# Reading the interface between a minibinder and a grass F-box associated protein

The binder covers a surface made mostly of loops, where exposed tryptophans and aliphatic side chains lie among glutamates and aspartates. This surface belongs to the target, an F-box associated domain-containing protein from the grass family, Poaceae. All structures and outcomes here are computed predictions, not measurements, and real binding may differ.

Target sequence: ARSRACRRSSCRRRSPSRRRATPAMVLINSTGAMVLQSMWLDRESGAKCYMVSARELSIAWRDTPEHWTWIPLDDSRFSESAELIWVCWLEIRGKIHSKMLSQGSTYTVYIVYKLADDSDGLNFPVNASLSVRGSVMACQVCLQRNPHMIHPEDVVLPHERVDGWMELELGEFVCEAGEDGDVSFGLSETECLNCKSGLILQGIEIRCKNQISLIKEMSFRY

Starting binder sequence: MDYRREFRKALREAGGDQELIIARLHEFLRLMYENGSTKDEIRRFGKWAMDEVKKALAEAAAQ

Structure prediction before any mutation:
Amino acid sequence: ARSRACRRSSCRRRSPSRRRATPAMVLINSTGAMVLQSMWLDRESGAKCYMVSARELSIAWRDTPEHWTWIPLDDSRFSESAELIWVCWLEIRGKIHSKMLSQGSTYTVYIVYKLADDSDGLNFPVNASLSVRGSVMACQVCLQRNPHMIHPEDVVLPHERVDGWMELELGEFVCEAGEDGDVSFGLSETECLNCKSGLILQGIEIRCKNQISLIKEMSFRY
Amino acid sequence: MDYRREFRKALREAGGDQELIIARLHEFLRLMYENGSTKDEIRRFGKWAMDEVKKALAEAAAQ
């Protein structure tokens, strides 16, 4: 995946690989268009992959401009990204209907973001969750590496893509045959005395695991 | 406007009521935005204000 990041991130509107996707909705802005979702096919498996823009996510306080502001970034897939000015509550949720996904594929869900130079309060573990068919999976994730602390081994840490965006795994699931319902995902930290600032959110990406990883996992389990 | 002085007054008036304190803080942030404060000014105020809240709550708990 990292070796292919240049193709995905070379231009938010110029990459042919990203443009194989059919956007679900377009909102108008100063450029005359806003894309709310991006779809593409995984080059190795052919599975449908999606990115849900920050505009389509449920973000606590998103309509209060003193807490979140909407900015254009040249290297984003979308015309606007959400920049966190300041909140006590951080809550970001999204969903995608399972019928939009490829049955039988194993999917990983990532939040995709940058950190402003003056970001703060994002180096504490937060709760990530993924819900499929009413079954909820939860884990602890951390949006910013703390260089002075050893994180518990079960806390998921982010990594930087070659395009300079960070990604952080929120969970994984198998899209089962006959699946008919929403796949819900997100993260939250709602301890109101914990100031958070400087998250720059592009969106949440739902993409398949490569076929080799899937085969290894199935073999190892049996 | 001296937002820091006014917030300290509001913090004192709230008397340790955390829900009221957070509500008042949101009111100040909204006022700053409406009066043309930049995102950096709002960020700095929010960070400062929460430190003040933590101090006040810790002092109240110690008594």
């Amino acid at each position: 995946a990292r070796s292919r990041a240049c193709r995905r991130s070379s231009c938010r509107r110029r990459s042919p690989s990203r443009r194989r996707a059919t956007p679900a909705m377009v909102l108008i802005n100063s450029t005359g268009a806003m894309v709310l979702q991006s779809m593409w096919l995984d080059r190795e498996s052919g599975a449908k992959c999606y990115m849900v823009s920050a505009r389509e996510l449920s973000i606590a306080w998103r309509d209060t401009p003193e807490h979140w502001t909407w900015i254009p970034l040249d290297d984003s897939r979308f015309s606007e990204s959400a920049e966190l000015i300041w909140v006590c509550w951080l809550e970001i949720r999204g969903k995608i209907h399972s019928k939009m996904l490829s049955q039988g594929s194993t999917y990983t869900v990532y939040i995709v973001y940058k950190l402003a130079d003056d970001s703060d309060g994002l180096n504490f573990p937060v709760n990530a969750s993924l819900s499929v068919r009413g079954s909820v999976m939860a884990c602890q994730v951390c949006l910013q590496r703390n260089p002075h602390m050893i994180h518990p081994e079960d806390v998921v840490l982010p990594h930087e893509r070659v395009d300079g965006w960070m990604e952080l795994e929120l969970g994984e699931f198998v899209c089962e045959a006959g699946e008919d319902g929403d796949v819900s995902f997100g993260l939250s930290e709602t301890e109101c005395l914990n100031c958070k600032s400087g998250l720059i959110l592009q969106g949440i990406e739902i993409r398949c695991k490569n076929q080799i990883s899937l085969i290894k996992e199935m073999s190892f389990r049996y | 406007m001296d937002y820091r002085r006014e917030f300290r007054k509001a913090l004192r008036e709230a008397g340790g009521d955390q829900e009221l304190i957070i509500a008042r803080l949101h009111e100040f942030l909204r006022l700053m935005y409406e009066n043309g404060s930049t995102k950096d000014e709002i960020r700095r105020f929010g960070k400062w204000a929460m430190d003040e809240v933590k101090k006040a709550l810790a002092e109240a708990a110690a008594q």

The 63-residue minibinder meets the target with its second and third helices. Each mutant is made from, and compared with, the template, meaning the best design so far. Mutations are always in the binder.

Mutant 1. His26Tyr changes a helix 2 residue that rests against the target's Trp61 and His67. The prediction is a better binder, which becomes the template. Tyrosine keeps both contacts, reaches target Trp86 and hydrogen bonds to the backbone of Cys88. Its longer reach probably outweighs the contacts lost by binder Ile42, Lys54 and Leu57.

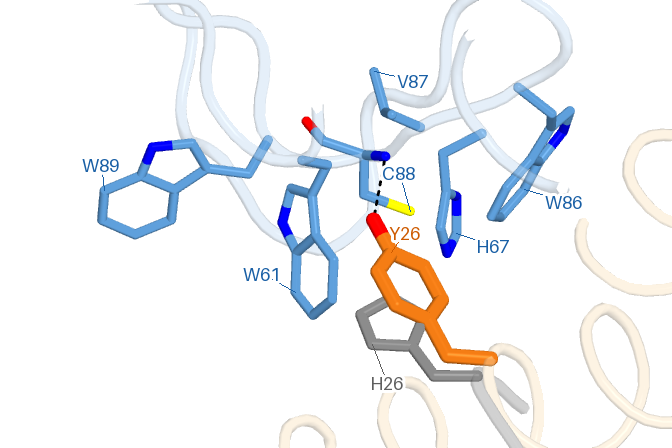
His26Tyr, with the old side chain in gray, the new one in orange, and target residues including Trp61, His67, Trp86 and Cys88 in blue. Dashes in these pictures mark polar contacts in a single prediction; only those that persist from model to model count as bonds in the text.

Mutant 2. Tyr26Met replaces the ring that now touches target Trp61, His67 and Trp86 and bonds to Cys88. When binding is modelled, the result is a large loss relative to the template. No reliable bound arrangement emerges, perhaps because flexible methionine offers neither a flat ring nor a hydrogen bond donor.

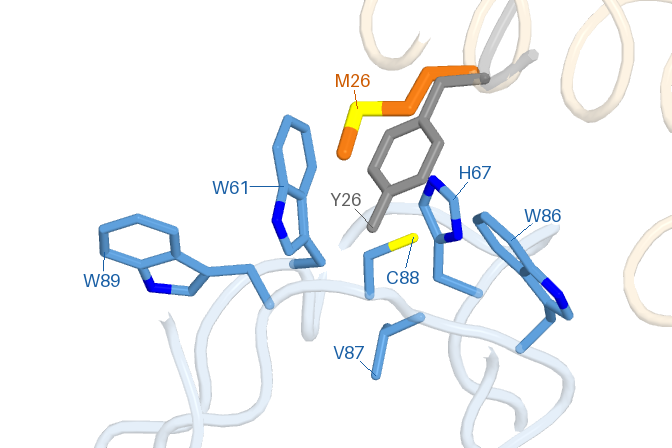
Tyr26Met beside target Trp61, His67, Trp86 and Cys88.

Mutant 3. Leu25Trp enlarges a helix 2 side chain that lies against target Trp86. Versus the template, it is predicted to bind far worse. The binder cannot be placed with confidence, and a plausible reason is that an indole is too bulky for the space leucine fills.

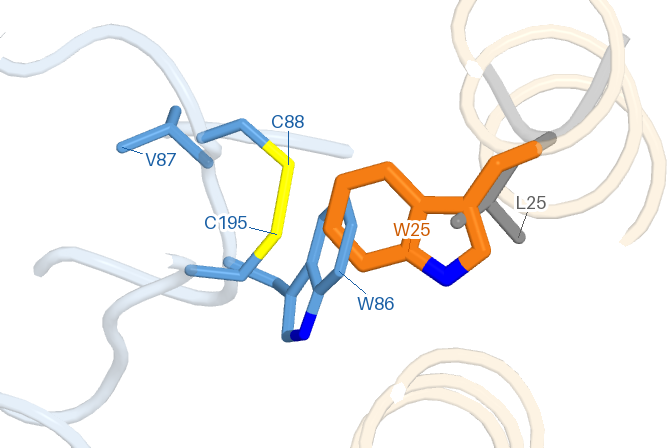
Leu25Trp, overlaid on the earlier design's pose, with target Trp86, Val87, Cys88 and Cys195.

Mutant 4. Tyr26Leu/Arg30Gln alters two helix 2 residues, the tyrosine beside target Trp61, His67 and Trp86, and an arginine touching target Glu66. A much worse binder is expected, with no well-defined position on the target. Losing the ring or the positive charge could be responsible, and this mutant cannot separate them.

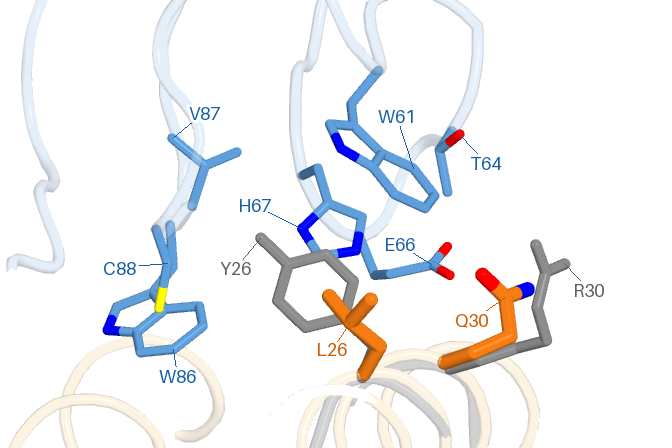
Tyr26Leu/Arg30Gln, overlaid on the earlier design's pose, near target Trp61, Glu66, His67 and Trp86.

Mutant 5. Tyr26Arg/Arg43Lys changes the same tyrosine along with a helix 3 arginine. That arginine forms salt bridges with target Glu83 and Asp118 and hydrogen bonds to the backbone of Leu84 and Ile85. Computed binding shows a large loss against the template, and no convincing complex forms. Lysine keeps the charge but lacks arginine's broad array of hydrogen bond donors, although the change at position 26 could equally be the cause.

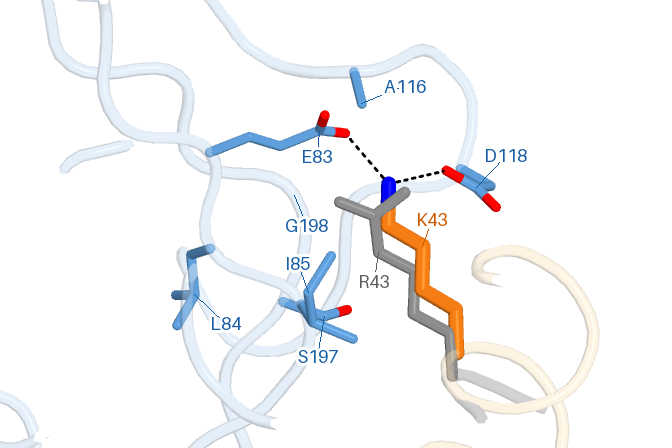
Arg43Lys among target Glu83, Leu84, Ile85, Asp118 and Ser197.

Mutant 6. Gly46Val adds a side chain where helix 3 only grazes target Trp86. Compared with the template, it is expected to bind far worse, and its placement is uncertain. A residue with little contact can still matter: glycine probably allows a close approach that branched valine obstructs.

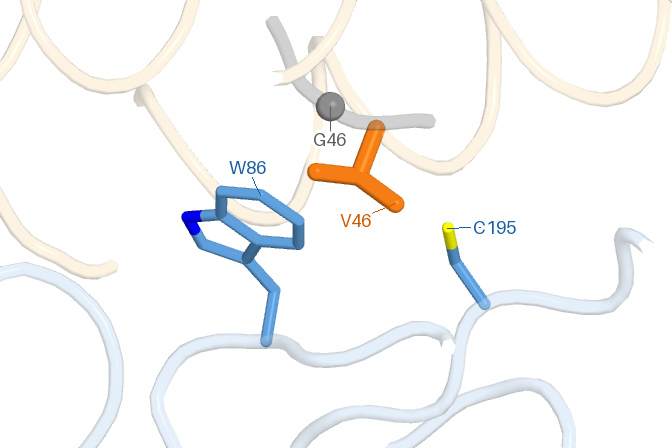
Gly46Val next to target Trp86 and Cys195.

Mutant 7. Lys39Arg swaps a helix 3 lysine that pairs with target Glu83 and leans on Ile85. The prediction is a far worse binder, without a dependable binding position. Charge is preserved, so the larger head of arginine may fit poorly, but the contacts do not establish why.

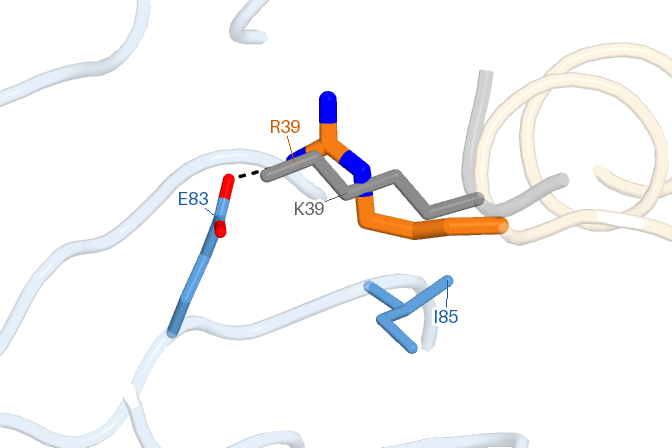
Lys39Arg with target Glu83 and Ile85.

Mutant 8. Asp40Arg reverses a negative charge on helix 3 that sits close to target Asp118. Modelled binding shows a gain, and this mutant becomes the template. Arg40 forms a salt bridge with Asp118, and binder Lys47 gains one with target Asp120. Turning repulsion into attraction is the likely benefit.

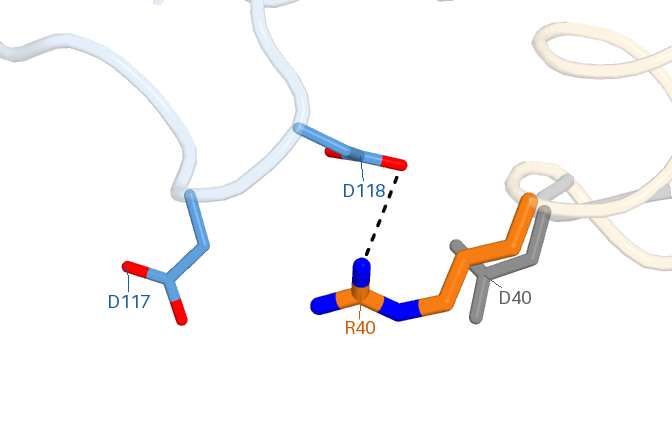
Asp40Arg with target Asp117 and Asp118.

Mutant 9. Ile22Pro replaces a helix 2 residue that contacts target Cys88 and Cys192 in the template. Against that design, it is predicted to bind far worse. No trustworthy complex results, probably because proline lacks the backbone amide hydrogen a helix needs and distorts this binding helix.

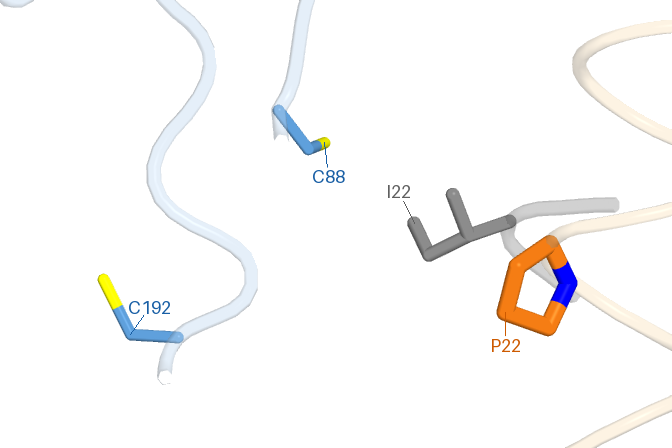
Ile22Pro near target Cys88 and Cys192.

Mutant 10. Lys47His changes the helix 3 lysine paired with target Asp120. The computed result for binding is a loss relative to the template. Histidine touches target Trp86, Asp120 and Cys195 and hydrogen bonds to Ser197, but the salt bridge is gone. These extra contacts from a mostly neutral ring seem to be worth less than the charge pair.

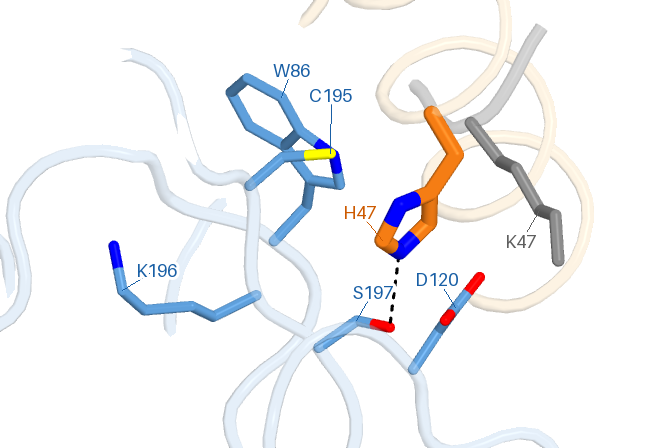
Lys47His among target Trp86, Asp120, Cys195 and Ser197.

Mutant 11. Arg43Phe replaces the arginine that links target Glu83 and Asp118 and bonds to the backbone of Leu84 and Ile85. Versus the template, predicted binding is far weaker, and the binder finds no clear resting place. Phenylalanine can make none of those polar interactions, which likely explains the loss.

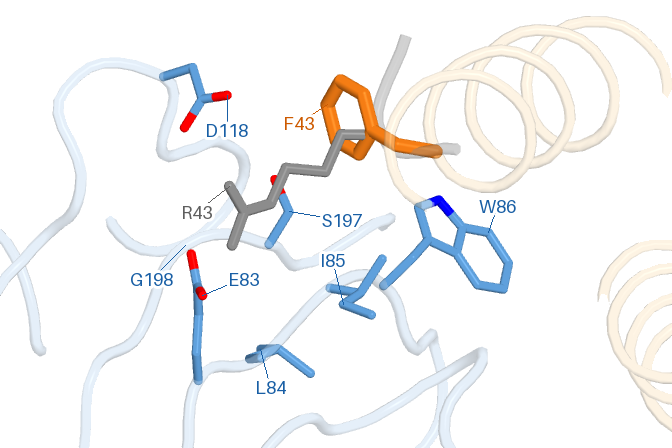
Arg43Phe among target Glu83, Leu84, Ile85 and Asp118.

Mutant 12. Gly15Lys/Tyr26His changes a loop glycine with no lasting target contact and restores the original histidine. The outgoing tyrosine touches target Trp61, His67 and Trp86 and bonds to the backbone of Cys88 and Trp89. A better binder is predicted, and both mutations enter the template. Lys15 makes no steady contact and His26 touches only Trp61, while binder Arg40 and Lys54 gain packing against target Asp118 and Leu193, respectively. A small shift in seating may help, but this mutant alone cannot assign the credit.

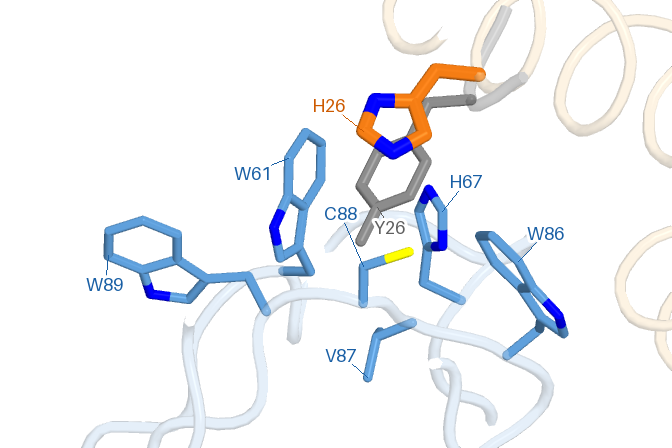
Tyr26His beside target Trp61, His67, Trp86, Cys88 and Trp89.

Mutant 13. His26Tyr again replaces the histidine resting on target Trp61, now with binder Lys15 and Arg40 present. Modelled binding shows a loss relative to the template, so histidine stays. Tyrosine recovers its contacts with target His67 and Trp86 and both backbone hydrogen bonds, so the contacts do not explain the result. Since the same mutation helps in mutant 1, its value apparently depends on the rest of the binder.

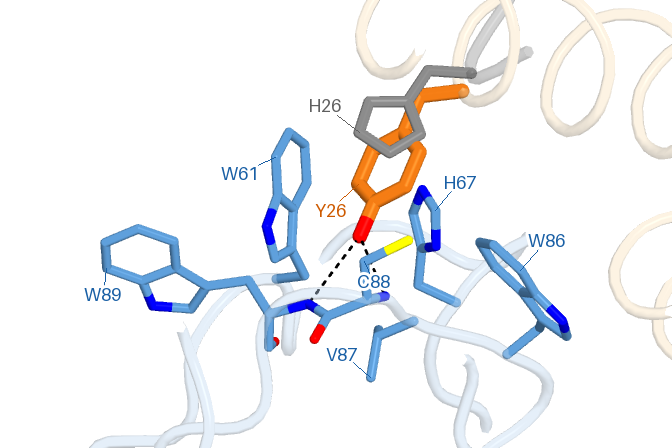
His26Tyr beside target Trp61, His67, Trp86, Cys88 and Trp89.

Mutant 14. Gln18Ser/Arg30Tyr changes two helix 2 residues, a glutamine that brushes target Leu193 and an arginine salt-bridged to target Glu66. Compared with the template, it is expected to bind worse. Ser18 has no stable contact, and Tyr30 lies against Glu66 without pairing charges. The missing salt bridge is a reasonable suspect, though neither mutation is tested alone.

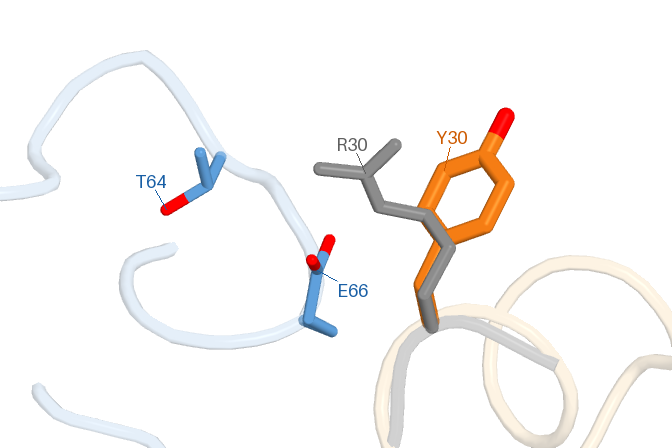
Arg30Tyr with target Thr64 and Glu66.

Mutant 15. Leu29Tyr replaces a helix 2 leucine seated against target Glu66 and Trp86. The prediction is a far worse binder. Tyrosine keeps Trp86 but loses Glu66, while binder Ile22 picks up target Trp89 and binder Lys54 leaves target Leu193. These distant changes suggest that the larger ring shifts how the binder sits.

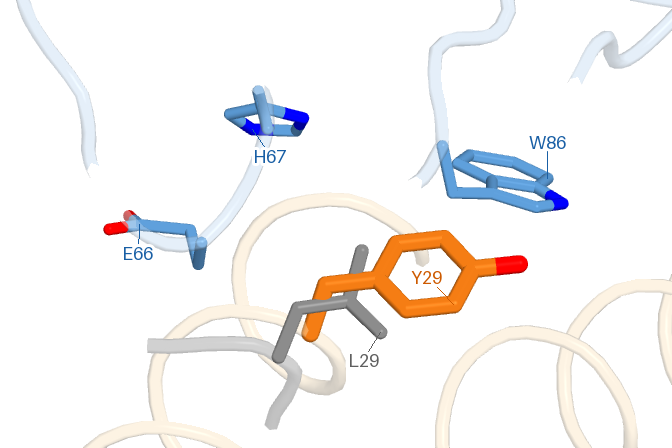
Leu29Tyr with target Glu66, His67 and Trp86.

The best design overall is mutant 12, which differs from the start by Gly15Lys/Asp40Arg. It is predicted to bind far better than the starting binder, and its interface is modelled with confidence.

Final binder sequence: MDYRREFRKALREAKGDQELIIARLHEFLRLMYENGSTKREIRRFGKWAMDEVKKALAEAAAQ

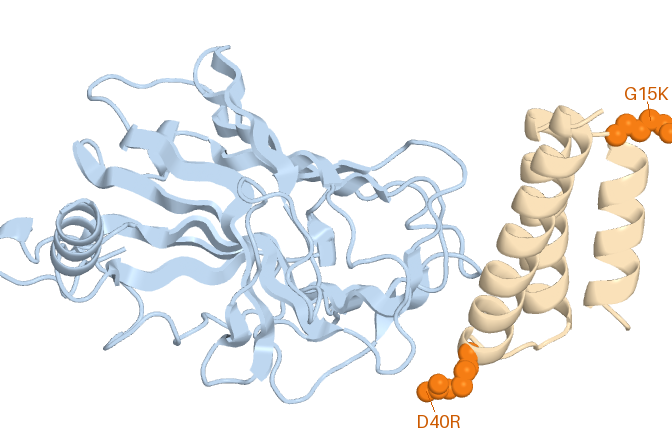
The whole final complex, with the target in pale blue, the binder in pale orange, and the side chains changed by Gly15Lys/Asp40Arg as orange spheres.

The predictions favor a binder whose helix 3 presents positive charges to the target's acidic residues. Binder Lys39 pairs with target Glu83, Arg40 with Asp117 and Asp118, and Lys47 with Asp120. Binder Arg43 bridges Glu83 and Asp118 while also holding the target backbone. Shape appears to matter along with charge, since position 39 prefers lysine to arginine.

Around target Trp86, the predictions favor moderately sized hydrophobic side chains, supplied by binder Leu25, Leu29 and Met50, with glycine at position 46. Binder position 26 does best with a polar aromatic ring against target Trp61, histidine in the final context, and binder Arg30 offers a positive partner for target Glu66. Lys15 lies outside the interface, and its own contribution is unresolved. The changes to avoid are an acid at position 40, loss of positive charge at 43 or 47, large rings at 25 or 29, a branched side chain at 46, and proline at 22.